Mutating a nanobody against an EfeO-type cupredoxin-like domain

The target was an EfeO-type cupredoxin-like domain-containing protein from a Chitinophagaceae bacterium.

Target sequence: MITRFSASKGILCTLLTALTFFTACEKSNPSNPAQGGQLPTRYVTIRDTAIIPSVLTIAVGNSITFLNQSASVKSVVSDDSTTILTGPIAPGASFFYKKDTTGTFGYRCLEDPLLRGTIIINP

Starting nanobody, numbered sequentially along the chain: QVQLQESGGGLVQAGGSLKLSCTASGLTSSLKMMGWFRQIARKKREFVASIYTVNDQTNYLDSVKGRFIISRDDAKNTLYLQMNSLKPEDTAVYYCAASSEIRVIWKVESYDYWGQGTQVTVSS

The two are predicted to dock like this:
């Protein structure tokens, strides 16, 4: 029993199947990497000594990515303890944040409370 | 004014499973995070898993991730730790812990309330 390719016969078919290979470009991509397609995301970068930008203003419906570019774990918690609550973000990792809420939310890093910022979400 | 009581510990062979329970009583509506710690003989308590009560977001020690599952039943005021694929190095006294504030989850000092502990022994 030979599990050989039918490549020899398939070569003539490959000329024909090369024209049909475009159907193999299935767009059954599992998840759209942009949650909600074209939704913009803004970055909040956490460094060892600073958060950049320290004030971020976005419209409701937009997303924020917290990127930890510091040497240690950082957890972001808003002053109200509920609106922003990332849990631990490993060095080099990020946390995707999106809420349908509006307001001004101060936040801090639990591990280094001098690392703080503000997110303003406009209607 | 929150009391925690663990149960469900015991002896199990490597590869086996146990489910720990922690029943909370008192002012349990004030709790904002809960977790499990373990203490291997003569060592400091180490973080195992935590859960935030507001949204049930969980966090795990890397060495137990994928094997242990923390969960809550709010109606029963009970915290659970499902421990699967147990290894001899998981042998420890397991403690339930809780805090009325959001604090650094892996620090013992972050937790206001503690149970008495339940022994888990994993034989090879």
């Amino acid at each position: 029993m030979i599990t050989r390719f039918s490549a020899s016969k398939g070569i003539l078919c490959t000329l024909l199947t090369a024209l049909t290979f475009f159907t193999a470009c299935e767009k059954s991509n599992p998840s759209n990497p942009a949650q909600g397609g074209q939704l913009p995301t803004r970055y909040v970068t956490i460094r060892d000594t600073a958060i950049i930008p320290s004030v971020l203003t976005i419209a409701v419906g937009n997303s924020i990515t917290f990127l930890n570019q510091s040497a240690s774990v950082k957890s972001v918690v808003s002053d109200d303890s509920t609106t922003i609550l990332t849990g631990p973000i490993a060095p080099g990792a990020s946390f995707f944040y999106k809420k349908d809420t509006t307001g001004t939310f101060g936040y801090r890093c639990l591990e280094d409370p001098l690392l703080r910022g503000t997110i303003i979400i406009n209607p | 004014q929150v009391q925690l009581q663990e149960s469900g510990g015991g002896l199990v062979q490597a590869g086996g499973s146990l489910k720990l329970s922690c029943t909370a009583s008192g002012l349990t509506s004030s709790l904002k995070m809960m977790g499990w710690f373990r203490q291997i003989a003569r060592k400091k308590r180490e973080f195992v898993a935590s859960i935030y009560t507001v949204n049930d977001q969980t966090n795990y020690l890397d060495s137990v991730k994928g094997r242990f599952i923390i969960s809550r039943d709010d109606a029963k005021n009970t915290l659970y730790l499902q421990m699967n694929s147990l290894k001899p190095e998981d042998t420890a006294v397991y403690y339930c812990a809780a805090s009325s504030e959001i604090r650094v989850i892996w620090k013992v000092e972050s937790y206001d309330y503690w149970g008495q502990g339940t022994q888990v022994t994993v034989s090879s």

All structures and effects on binding here are a model's predictions, and none was measured.

Round 1. V104G, in the binder's CDR3, scored far below the starting design. V104 had rested against target L110 and E111, and with glycine there was no reliable pose. Losing the side chain probably removed an important nonpolar contact, and may also have loosened the loop.

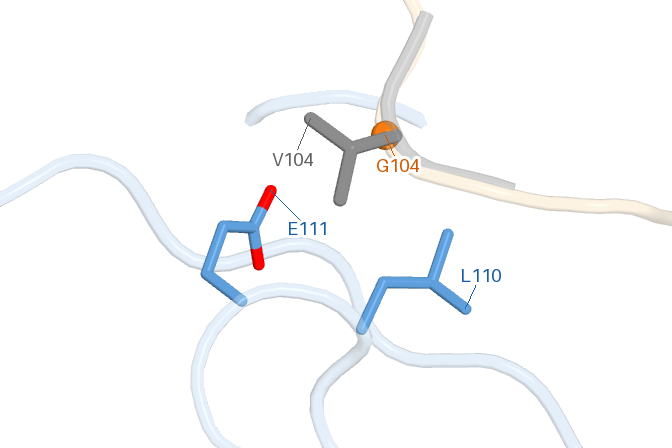
V104G beside target L110 and E111, with the old side chain gray, the new residue orange and the target's residues blue. In every panel, a dashed line is a polar contact in that particular model; the discussion ignores those that don't recur across predictions.

Round 2. Y52G and Q57R, both in CDR2, were together computed to be strongly unfavorable. Y52 had lain against target L85 and G87, while Q57 had hydrogen bonded to the backbone of target T86. The variant could not be placed with confidence, and the pairing left each mutation's share unclear.

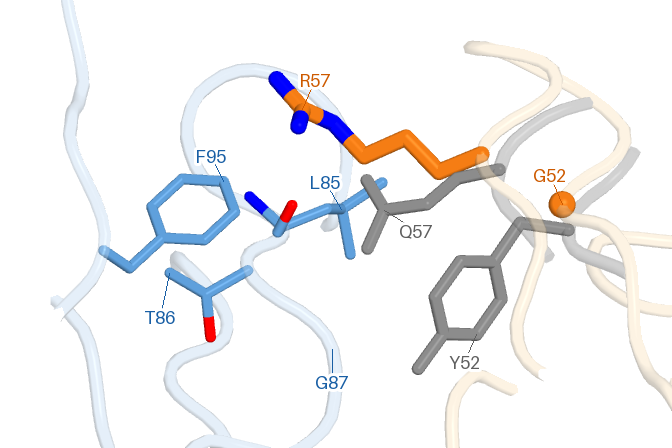
Y52G and Q57R with target L85, T86, G87 and F95.

Round 3. Y52L was expected to reduce affinity sharply. Leucine kept the position hydrophobic, yet no dependable pose emerged. Glycine leaves the backbone exposed, so the surface at target L85 and G87 may suit a flat ring better than a branched chain.

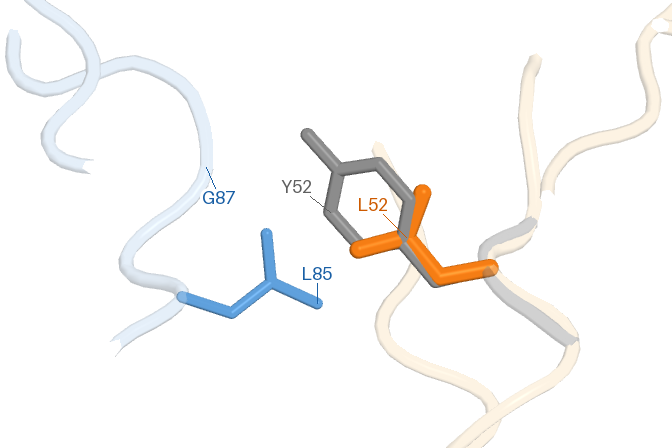
Y52L laid onto the earlier design's pose, with target L85 and G87.

Round 4. Y52R also fell far below the running best, still the starting design. Arginine offered length, but put a flexible, charged group where the ring had met target L85 and G87, and the pose became uncertain. Both single substitutions suggested that this patch favored tyrosine's shape.

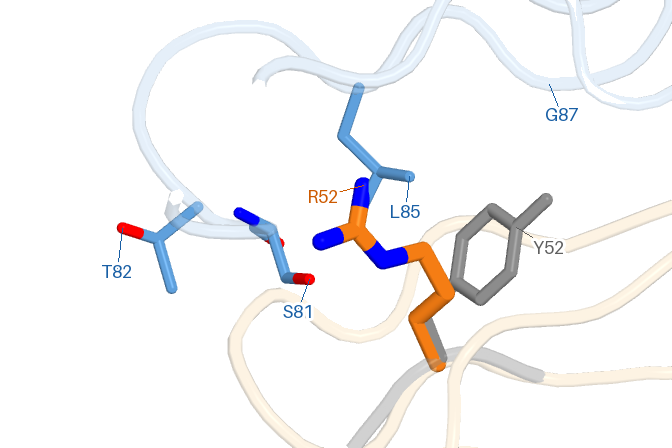
Y52R laid onto the earlier design's pose, with target S81, T82, L85 and G87.

Round 5. V104S with W106Y, both in CDR3, was computed to be unfavorable. Serine only grazed target L110 and lost E111. Tryptophan had covered target V73, P88 and E111, whereas tyrosine kept just P88. The smaller side chains apparently covered too little surface, though their effects could not be separated.

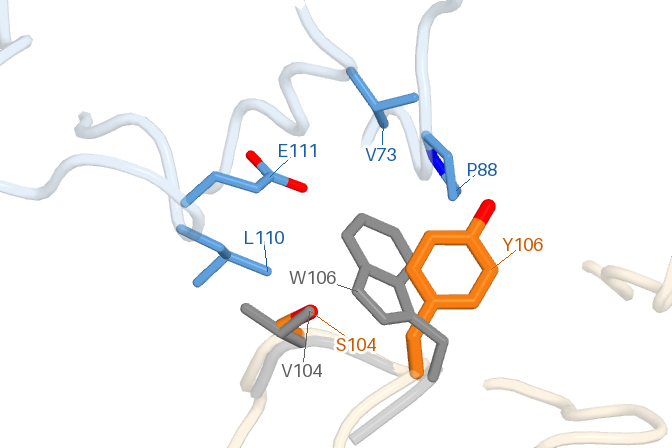
V104S and W106Y with target V73, P88, L110 and E111.

Round 6. Q57S scored about level with the running best and was not kept. The shorter serine lost the hydrogen bond to the backbone of target T86 and made no lasting contact in its place. That bond therefore seemed to contribute little in this design.

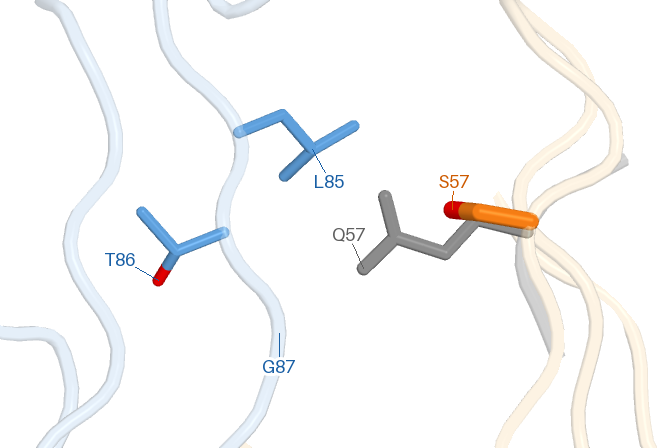
Q57S with target L85, T86 and G87.

Round 7. N59S, in CDR2, left predicted affinity essentially unchanged and was also set aside. Asparagine had only brushed target G87 and P88, and serine brushed P88 alone. Exchanging small polar residues at such a marginal contact presumably put little at stake.

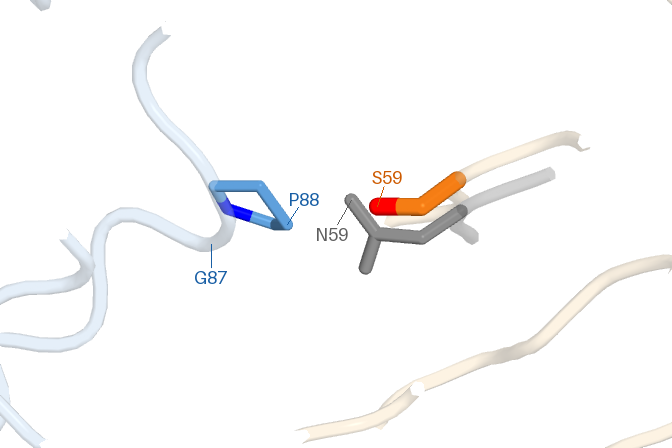
N59S with target G87 and P88.

Round 8. W106Y with S110G, both in CDR3, was expected to enhance affinity and became the running best. The pose shifted, and Y106 packed against target V73, P88 and E111 while adding a hydrogen bond to E111, whose carboxylate is a natural partner for a hydroxyl. Binder Q57 also gained a hydrogen bond to the backbone of target L85. Binder position 110 had no persistent target contact before or after, though glycine might have let the loop settle differently. Neither mutation was tried alone, so the credit belonged to the pair.

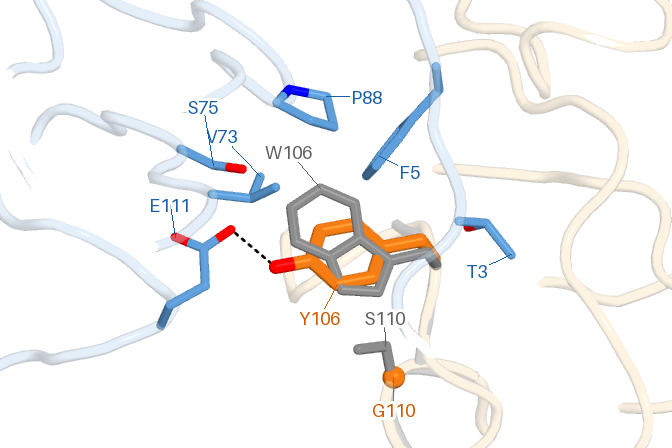
W106Y and S110G, with the old binder laid onto the new pose and target T3, F5, V73, S75, P88 and E111 drawn.

Round 9. I102S, in CDR3, scored far below the new running best. Isoleucine had sat against target V77, and with serine the model found no convincing pose. A small hydroxyl side chain was probably a poor substitute for that hydrophobic contact.

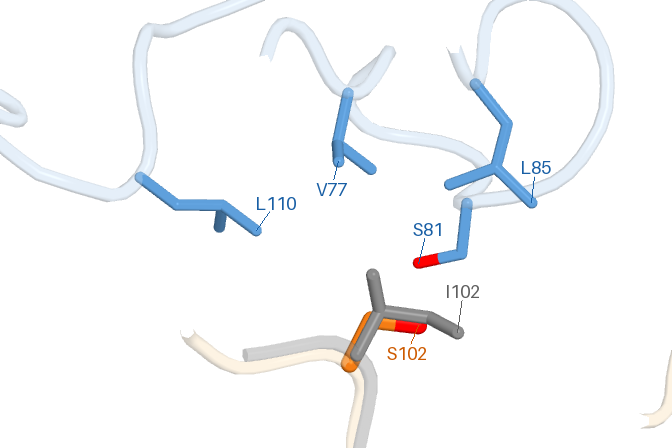
I102S with target V77, S81, L85 and L110.

Round 10. For V104N, the expected reduction in affinity was large. Valine's packing against target L110 and E111 gave way to an uncertain pose. Asparagine is similar in size, which suggested that the position needed nonpolar character as well as bulk.

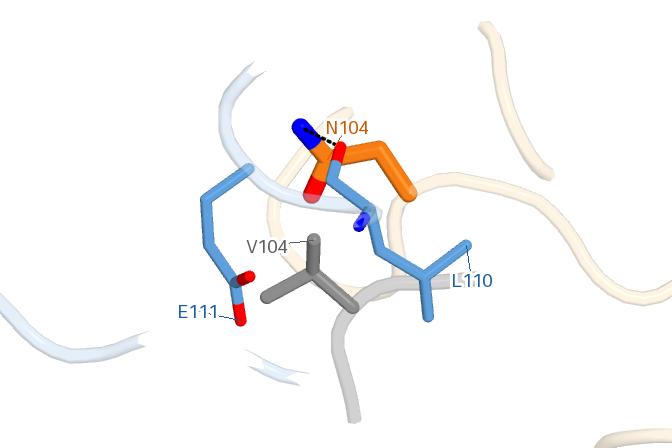
V104N with target L110 and E111.

Round 11. N59L with I102T was computed to be highly unfavorable. N59 was by now packing against target P88, and leucine did the same. T102, however, traded firm contact with target V77 for glancing ones with V77, S81, L85, R108 and L110, and binder Q57 lost its bond to the L85 backbone. Given round 9, threonine was the likelier cause, although it was not isolated.

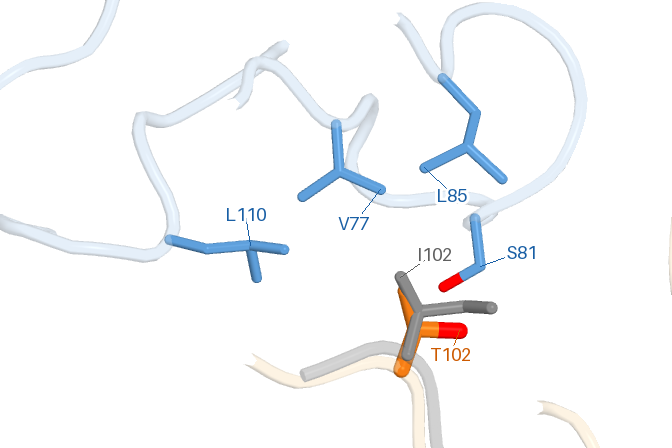
I102T with target V77, S81, L85 and L110.

Round 12. V104I scored above the running best and was carried forward. Isoleucine met the same target residues, L110 and E111. It kept valine's branching and added a carbon, which plausibly filled more of the space beside the leucine and the nonpolar stem of the glutamate.

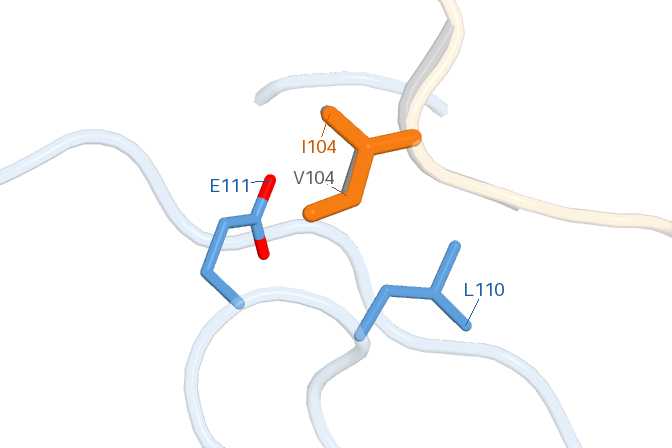
V104I with target L110 and E111.

Round 13. I105V, in CDR3, was computed to be favorable and joined the running best. Both residues packed against target P88, so the contacts did not explain the gain. The extra carbon was apparently unnecessary here.

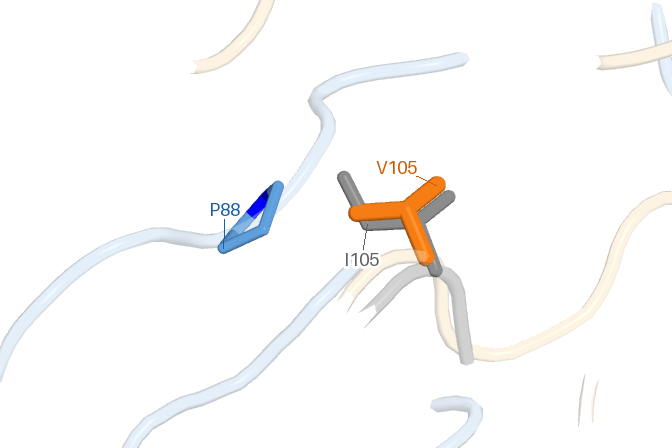
I105V with target P88.

Round 14. Y106I was expected to reduce affinity. The pose moved, and isoleucine made only light contact with target P88, giving up V73, E111 and the hydrogen bond. Hydrophobicity alone seemed insufficient without the reach and polar group of an aromatic residue like tyrosine.

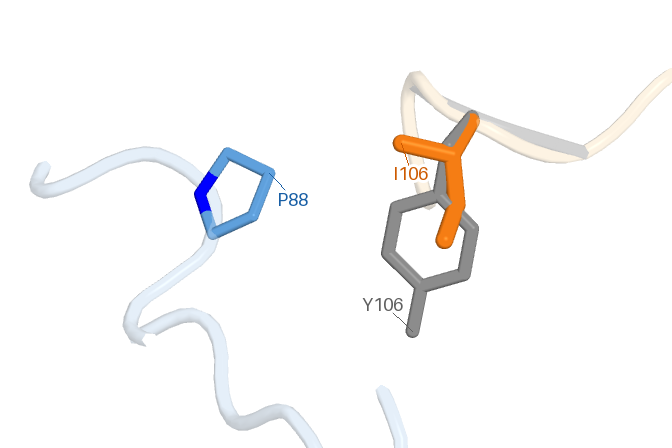
Y106I near target P88, with the old binder laid onto the new pose.

Round 15. I104A came in far below the running best. Alanine scarcely reached target L110 and E111, where isoleucine had packed. Together with the other variants at this position, it pointed to a need for a side chain both nonpolar and large enough to span the gap.

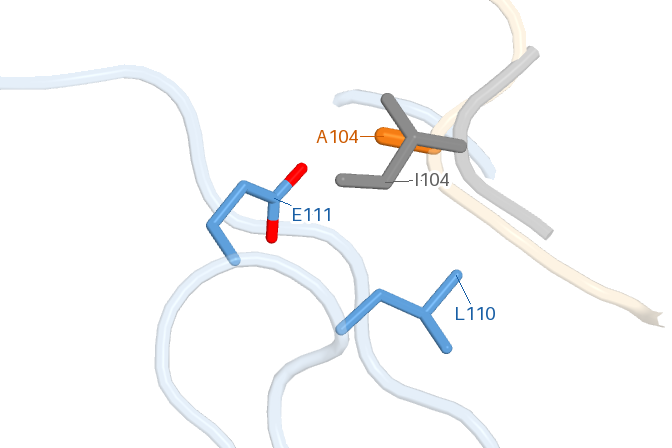
I104A with target L110 and E111.

Round 16. N59M with Y106R was computed to be very unfavorable. M59 maintained the contact with target P88, but R106 only skimmed that proline and lost V73 and E111, forming no salt bridge despite its charge. In the shifted pose, binder I102 gained packing against target L85, while Q57 lost its bond to that residue's backbone. Losing the ring probably mattered, as in round 14, but a cost from methionine could not be excluded.

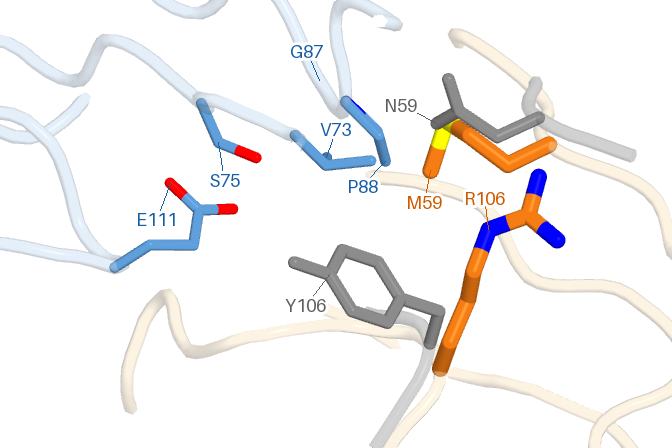
N59M and Y106R with target V73, S75, G87, P88 and E111.

The best design overall came from round 13 and carried V104I, I105V, W106Y and S110G. It scored far above the start, with a confidently predicted interface.

Final sequence: QVQLQESGGGLVQAGGSLKLSCTASGLTSSLKMMGWFRQIARKKREFVASIYTVNDQTNYLDSVKGRFIISRDDAKNTLYLQMNSLKPEDTAVYYCAASSEIRIVYKVEGYDYWGQGTQVTVSS

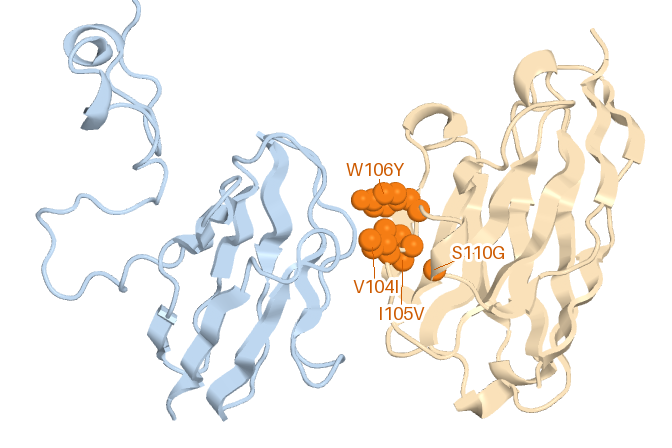
The whole final complex, with the target pale blue, the binder pale orange and the side chains that differ from the start as orange spheres.

For this target, the predictions favored branched hydrophobic residues in CDR3: I102 against V77 on a target strand, I104 against the target's L110 and E111 loop, and the smaller V105 against target P88. They also favored two aromatic residues. Binder Y52 lay over target L85 and G87, while Y106, introduced together with G110, spanned target V73, P88 and E111 and hydrogen bonded to the glutamate.

In the final model, binder Q57 bonded to the backbone of target L85 and T86 and packed against F95, and binder N59 rested on target P88. Both positions tolerated serine in the starting design, though that was not retested after the pose shifted.

The predictions argued against small or polar side chains at binder positions 102 and 104, and against replacing the rings at 52 and 106 with aliphatic residues or arginine.